Reading a nanobody interface against a LysR family regulator

The target is a LysR family transcriptional regulator from Bacillota, possibly a single domain of it. Its binding site is largely helical, with neighboring loops and strands.

Target sequence: MELNQLEYFRTLAQIQHFTQAAKELHITQPALSLSIAKLEDELGVSLFERQGRKVCLNRYGEIFLKRIETALIEIEKGKQELLEELNPV

Starting nanobody sequence: QVQLVETGGGLVQPGGSLRLSCTASGFIDEDDNMTWYRQAPGKQRELVAVIDYSGIDTNYTDSVRGRFTISRDNTKNMVYLQMNSLKPEDTAVYYCNVFFGESWGQGTQVTVSS

Predicted starting complex, target first:
């Protein structure tokens, strides 16, 4: 499980469109698709379902997103604390 | 709705090659990547290769990278999977679909055995 997979998952969950999400992430659509597929394979469940042309979280995706949002915030806080140590005011 | 027909499977020796074809009919949106999946006996269906609508951008699962090539011909609504250097581990039923598509074709059997 890679940090980028979790960031891609969050972005796709927010935007709900592969083309738009890939554009925001500065990656190709196939790269985003493969990253999501690898994440789902590792978890053993699907996180998304198709609703027409939209891609929406399913129940498992909603559960996972709540935890991942917290985890990514904590990682970012850790990075900010290190930057403040290197550049004290 | 999208209808999918997979062909080109068969029995092949290790190290051999096969070319799979997928005829896709119905509406395909520019947001719809075309994918090849495979399902080995007793295993979950797994993504093998992905190609975008333009046919330029591709990606592959690690186990097939460098051996398989996905391509498409939008004038014929065809998607292809060129499989080289086949291994016994590649034995599966192969399916094509749009990504997150819920309708599946019958698939095409690929068997790699001596």
């Amino acid at each position: 499980m890679e940090l980028n997979q979790l960031e891609y998952f969050r972005t796709l969950a927010q935007i709900q469109h592969f083309t738009q999400a890939a554009k925001e992430l500065h990656i190709t659509q196939p790269a985003l698709s493969l990253s999501i597929a690898k994440l789902e394979d590792e978890l053993g469940v699907s996180l998304f379902e198709r609703q027409g042309r939209k891609v929406c979280l399913n129940r498992y995706g909603e559960i996972f997103l709540k935890r991942i949002e917290t985890a990514l915030i904590e990682i970012e806080k850790g990075k900010q604390e290190l930057l403040e140590e290197l550049n004290p005011v | 709705q999208v209808q999918l027909v997979e062909t080109g499977g068969g029995l092949v020796q290790p190290g051999g090659s096969l070319r799979l074809s997928c005829t896709a009919s119905g509406f395909i949106d520019e947001d719809d990547n075309m994918t090849w999946y495979r399902q080995a006996p007793g295993k979950q269906r797994e993504l093998v290769a992905v190609i975008d609508y333009s046919g330029i951008d591709t990606n592959y699962t690690d186990s097939v990278r460098g051996r398989f090539t996905i391509s498409r011909d939008n004038t014929k609504n065809m998607v292809y999977l060129q499989m080289n250097s086949l291994k016994p581990e590649d034995t599966a039923v192969y399916y094509c679909n749009v990504f997150f598509g819920e309708s599946w074709g019958q698939g095409t059997q690929v068997t790699v055995s001596s």

Numbering is sequential along each chain, not by an antibody scheme. All structures and binding outcomes here are computed predictions, and none comes from an experiment.

The binder's CDR1 loop starts out near the target's Thr19, Gln29 and Arg50, its CDR2 over Pro30, and its CDR3 against Phe18. Every substitution is in the binder. Each variant is compared with the template, the best design so far.

Q: The binder's Val98 has no steady contact, while its Phe99 packs against the target's Phe18 and Ser33 and hydrogen-bonds through the backbone to Arg50. Do V98Q and F99M improve predicted affinity?

A: Yes, greatly, and this variant becomes the template. Met99 keeps those contacts, Gln98 grazes the target's Arg50, and the binder's Asp29 now meets Arg53. Flexible methionine may fit better than a rigid ring, though either substitution could be responsible.

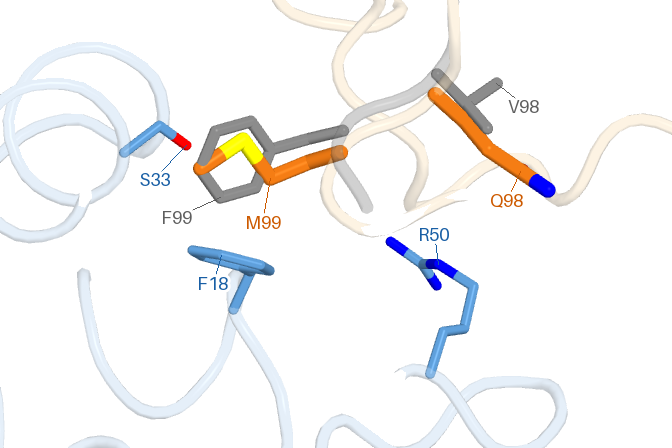
F99M and V98Q near the target's Phe18, Ser33 and Arg50, with old side chains gray, new ones orange and target residues blue. Dashes in these pictures mark polar contacts in a single prediction; only those that persist from model to model count as bonds in the text.

Q: The binder's Asn33 touches the target's Gln29 and hydrogen-bonds to Ser33, and its Phe100 rests on Phe18, Phe48 and Val55. What would you expect from N33L with F100K?

A: Probably much weaker binding. No reliable bound arrangement emerges. Leucine cannot make asparagine's side-chain hydrogen bond, and lysine brings charge to a hydrophobic patch, so either may hurt.

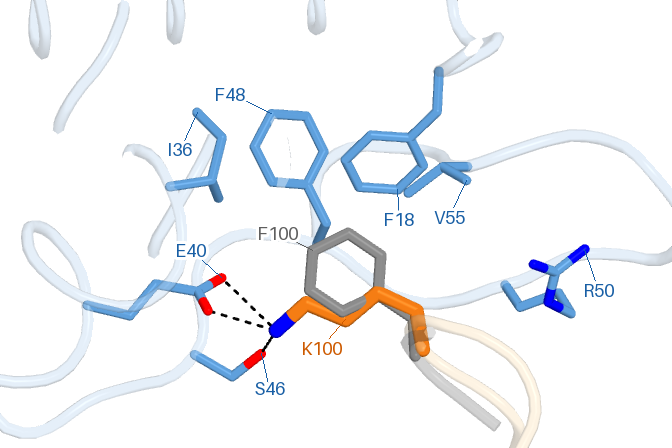
F100K beside the target's Phe18, Glu40, Phe48 and Val55.

Q: The binder's Asp29 forms a salt bridge with the target's Arg53, and its Asn59 lies against Pro30 and Leu34. After D29A and N59D, how well does it bind?

A: Probably about as well as before, so the template stays. Ala29 only brushes the target's Arg53, while Asp59 packs as asparagine does. The salt bridge seems dispensable, perhaps because exposed charges are already well served by water.

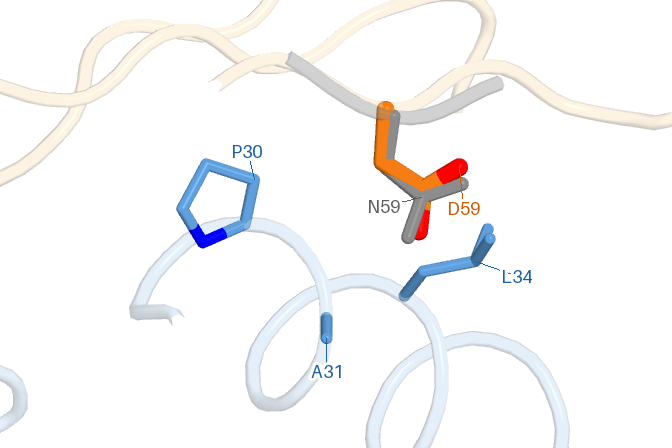
N59D beside the target's Pro30, Ala31 and Leu34.

Q: The binder's Asn33 meets the target's Gln29 and Ser33, and its Asp52 sits against Pro30. Do N33F and D52V give better affinity than the template has?

A: No, predicted affinity is far poorer, and the binder finds no dependable placement. Both substitutions replace small polar groups with hydrophobic ones, and the phenyl ring may crowd the target's helix.

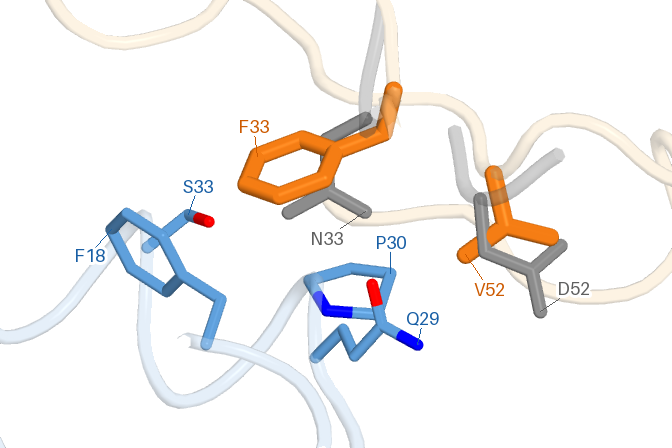
N33F and D52V near the target's Gln29, Pro30 and Ser33.

Q: The binder's Asp52 packs on the target's Pro30, Thr58 just reaches that proline, and Phe100 covers the hydrophobic patch. What might D52G, T58P and F100L do to binding?

A: Probably weaken it severely, leaving no trustworthy model of the complex. Glycine and proline could reshape CDR2, and leucine lacks a flat aromatic face, but these effects cannot be separated.

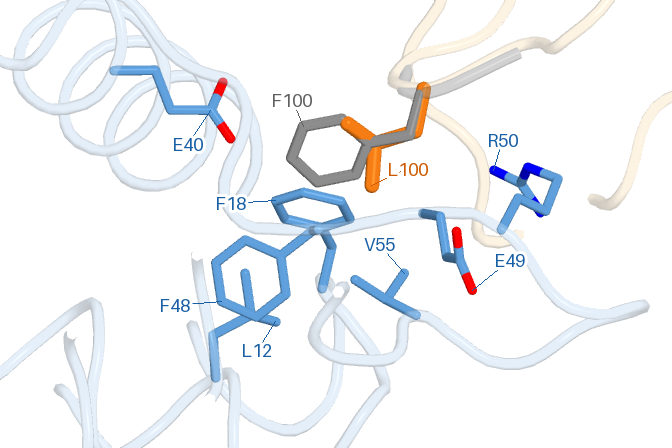
F100L among the target's Phe18, Phe48 and Val55.

Q: The binder's Asn33 contacts the target's Gln29 and Ser33, Asp57 contacts Thr28 and Pro30, and Asn59 contacts Pro30 and Leu34. How well does it bind after N33D, D57L and N59S?

A: Probably far less well, with its position left uncertain. Moving charges and shortening a packing side chain may together disturb the fit around the target's Pro30.

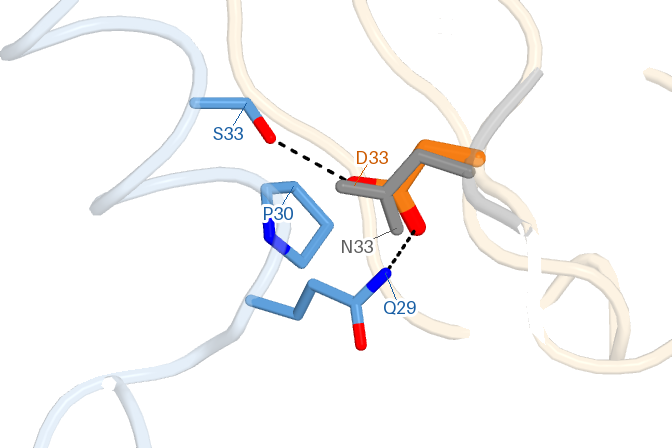
N33D beside the target's Gln29, Pro30 and Ser33.

Q: The binder's Asp32 pairs with the target's Arg50, and its Asp52 touches Pro30. Do D32S and D52F raise affinity?

A: No, it is predicted to fall steeply, and no convincing complex forms. Serine gives up the salt bridge, and phenylalanine may be too large beside the proline.

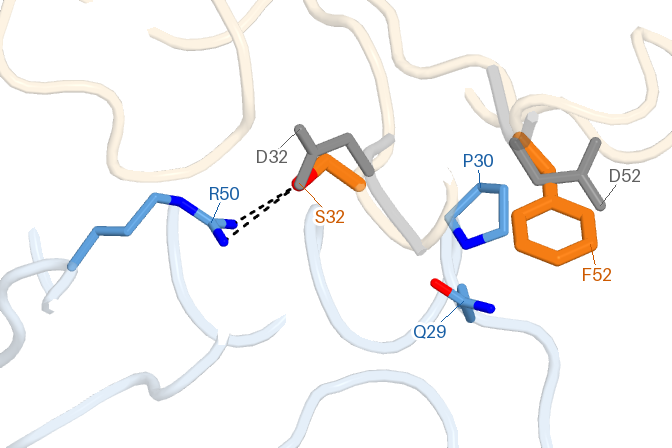
D52F and D32S near the target's Gln29, Pro30 and Arg50.

Q: The binder's Val50 rests on the target's Pro30, and its Phe100 on Phe18, Phe48 and Val55. What do you expect from V50S with F100N?

A: Probably a large loss of binding strength. The modelled binder has no settled position, plausibly because both substitutions remove hydrophobic surface that covers nonpolar target residues.

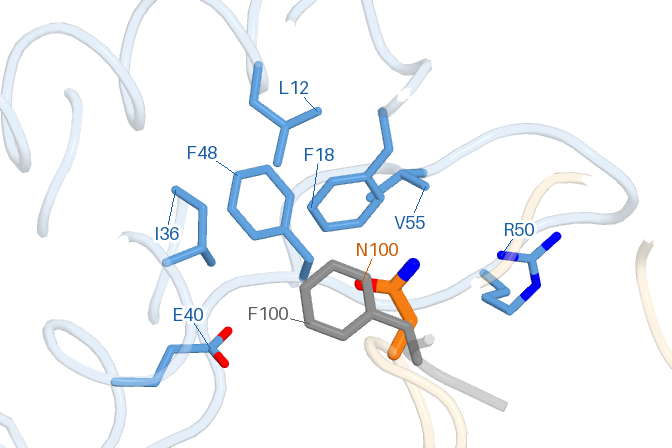
F100N among the target's Phe18, Ile36, Phe48 and Val55.

Q: The binder's Asn59 packs against the target's Pro30 and Leu34, and its Phe100 against Phe18, Phe48 and Val55. After N59Q and F100Y, how well does it bind?

A: Probably far better, and this variant is the new template. The longer Gln59 also reaches the target's Ala31. Tyr100 keeps the ring's packing, extends it to Glu40 and Glu49, and hydrogen-bonds to Glu40. Elsewhere, the binder's Gln98 settles against the target's Arg50, and Met99 against Ile36. Tyrosine seems suited to a hydrophobic patch with an acidic rim, although Gln59 may share the credit.

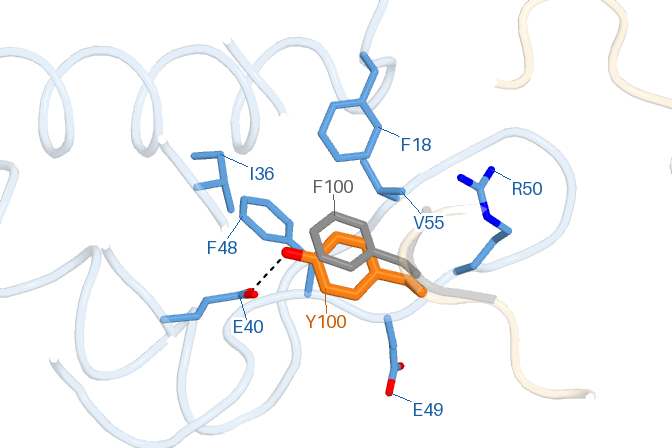
F100Y among the target's Phe18, Glu40, Phe48, Glu49 and Val55.

Q: The binder's Gln59 touches the target's Pro30, Ala31 and Leu34, while Met99 packs on Phe18, Ser33, Ile36 and Ala37. Do Q59L and M99H improve affinity?

A: No, predicted affinity is much poorer. Leu59 keeps the same neighbors. His99 hydrogen-bonds to the target's Ser33 but leaves Ile36 and Ala37, and the binder's Tyr100 loses Glu49. The new polar bond may be a poor trade for methionine's fit.

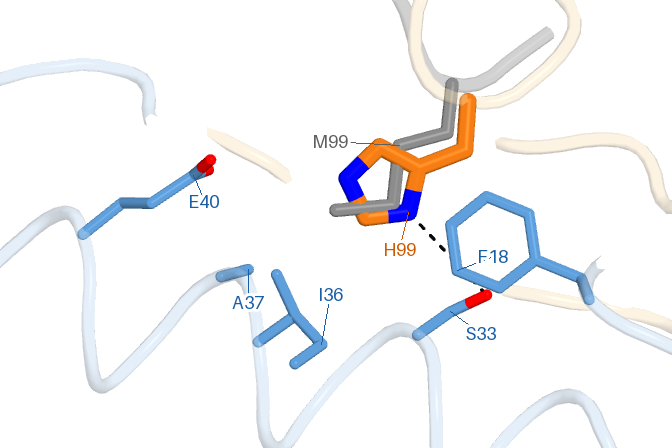
M99H beside the target's Phe18, Ser33, Ile36 and Ala37.

Q: The binder's Gln98 leans on the target's Arg50, and Met99 spans Phe18, Ser33, Ile36 and Ala37. What would Q98D and M99Q do to binding?

A: Probably weaken it. Asp98 gains a salt bridge to the target's Arg50, and Gln99 hydrogen-bonds to Ser33 but no longer packs on Ile36 or Ala37. A polar group may be costly to bury here, even with a partner.

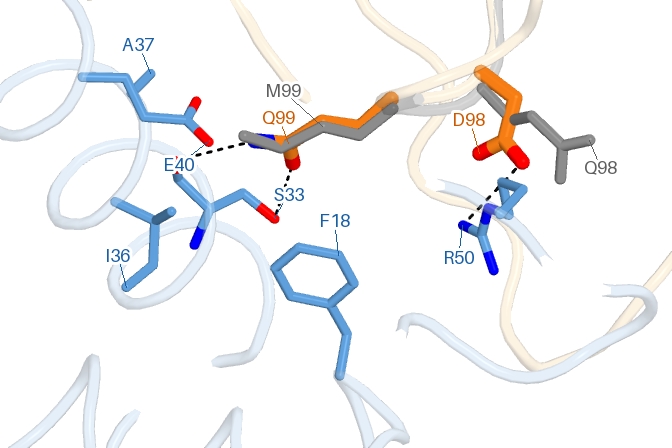
M99Q and Q98D near the target's Phe18, Ser33, Ile36 and Arg50.

Q: The binder's Val50 contacts the target's Pro30 and Ser33, and its Asp57 contacts Thr28 and Pro30. How well does it bind after V50L and D57F?

A: Probably much less well. Phe57 retains aspartate's neighbors, but Leu50 shifts to the target's Leu34, and the binder's framework Leu47 loses Ala37. The extra bulk may push the surfaces out of register.

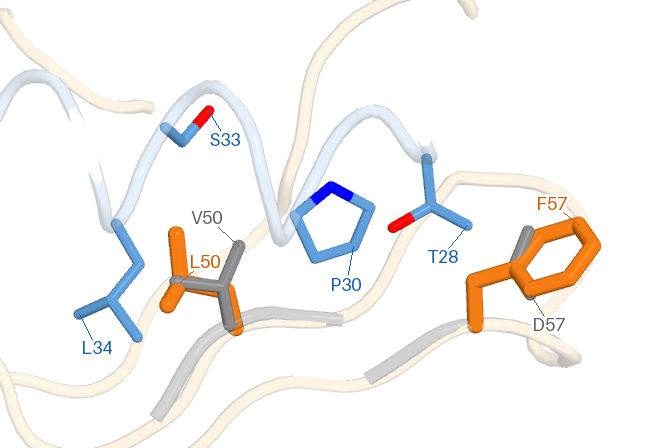
V50L and D57F near the target's Thr28, Pro30, Ser33 and Leu34.

Q: In this template, the binder's Asp31 skims the target's Thr19, Asp32 has no stable partner, and Asp52 packs on Pro30. Do D31T, D32K and D52Y give better affinity?

A: No, the prediction is far poorer, with no credible docking. Lysine could repel the target's nearby arginines, and tyrosine could crowd Pro30.

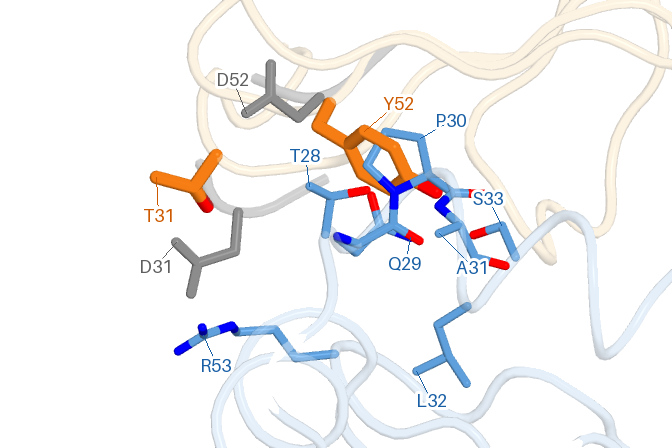
D52Y and D31T, laid onto the earlier design's pose, with the target's Gln29, Pro30 and Arg53.

Q: The binder's Asp29 pairs with the target's Arg53, and Met99 lies along Phe18, Ser33, Ile36 and Ala37. What would you expect of D29Y with M99D?

A: Probably weaker binding. Tyr29 packs on the target's Gly52 and Arg53. Asp99 hydrogen-bonds to Ser33 but, of its packing partners, keeps only Phe18. The binder's Leu47 gains the target's Leu34, while Tyr100 loses Glu49. A charge in methionine's largely nonpolar setting is the likelier cause.

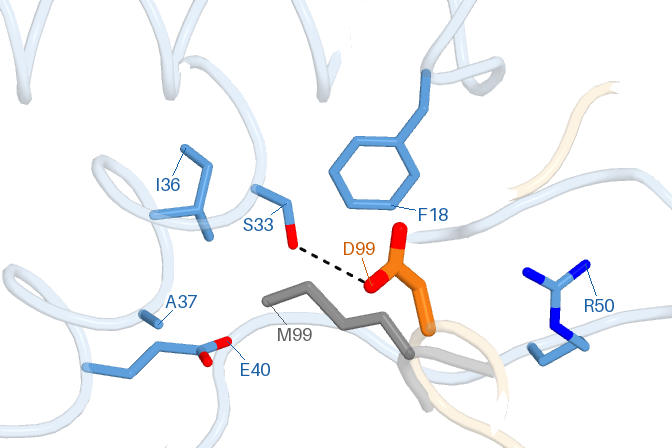
M99D beside the target's Phe18, Ser33, Ile36 and Ala37.

Q: The binder's Phe27 has no lasting contact, Asp29 pairs with the target's Arg53, and Asn33 hydrogen-bonds to Gln29. After F27V, D29G and N33G, how well does it bind?

A: Probably better, and this variant becomes the template. Val27 and Gly29 make no steady contact, and Gly33 bonds to the target's Gln29 through its backbone. The binder's Glu30 takes over the Arg53 salt bridge, and its Asp31 packs on Phe18 and bonds to that residue's backbone. The glycines may let CDR1 settle closer. Met99 loses the target's Ile36 and Ala37, so those contacts appear not to be essential.

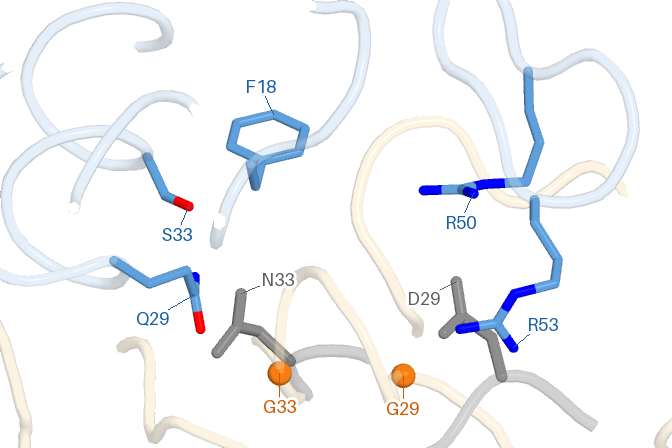
N33G and D29G near the target's Phe18, Gln29, Ser33 and Arg53.

Q: The binder's Asp31 now hydrogen-bonds to the target's Phe18 and Thr19, Asp32 pairs with Arg50, and Tyr100 covers the hydrophobic patch and bonds to Glu40. Do D31G, D32Q and Y100R improve affinity?

A: No, it is predicted to be far poorer, with no reliable binding arrangement. The variant removes CDR1's well-connected aspartates and the aromatic ring at once, and any of these losses could matter.

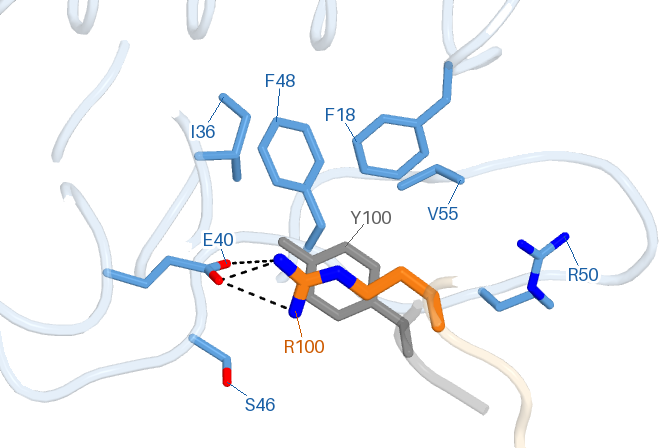
Y100R among the target's Phe18, Glu40, Phe48 and Val55.

The best design overall carries F27V, D29G, N33G, N59Q, V98Q, F99M and F100Y. It is predicted to bind far better than the starting nanobody, with a confidently modelled interface.

Final sequence: QVQLVETGGGLVQPGGSLRLSCTASGVIGEDDGMTWYRQAPGKQRELVAVIDYSGIDTQYTDSVRGRFTISRDNTKNMVYLQMNSLKPEDTAVYYCNQMYGESWGQGTQVTVSS

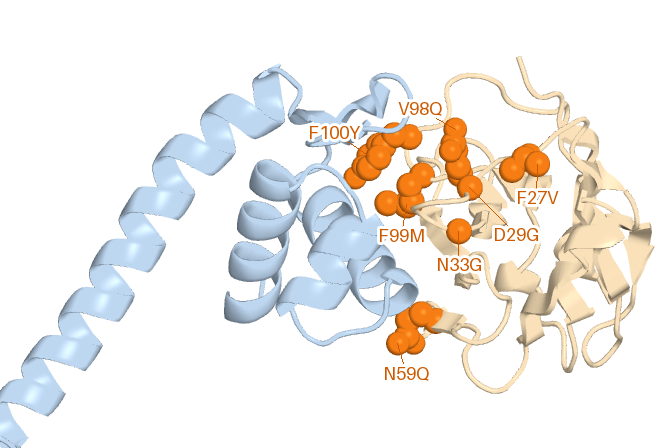
The whole final complex, with the target pale blue, the binder pale orange and side chains that differ from the start as orange spheres.

What does this target want? Because substitutions come in groups, the preferences are inferences. The predictions favor an aromatic residue at binder position 100, especially tyrosine, to cover the target's Phe18, Phe48 and Val55 and reach Glu40. Beside it they favor flexible, nonpolar Met99, with Gln98 against the target's Arg50.

Around the target's Pro30, they favor the binder's compact Val50, Asp52 and Asp57, with Gln59 extending toward Ala31 and Leu34. In CDR1, they favor glycines at 29 and 33, with Glu30, Asp31 and Asp32 meeting the target's Arg53, Thr19 and Arg50 respectively. The binder's framework adds Leu47 against the target's Leu34 and Ala37, and Asp62 paired with Lys38.

The predictions argue against nonaromatic residues at binder position 100, polar or charged ones at 99, added bulk at 33, 50, 52 or 57, and the loss of Asp32. An extra hydrogen bond or salt bridge is not, by itself, a sign of better predicted binding.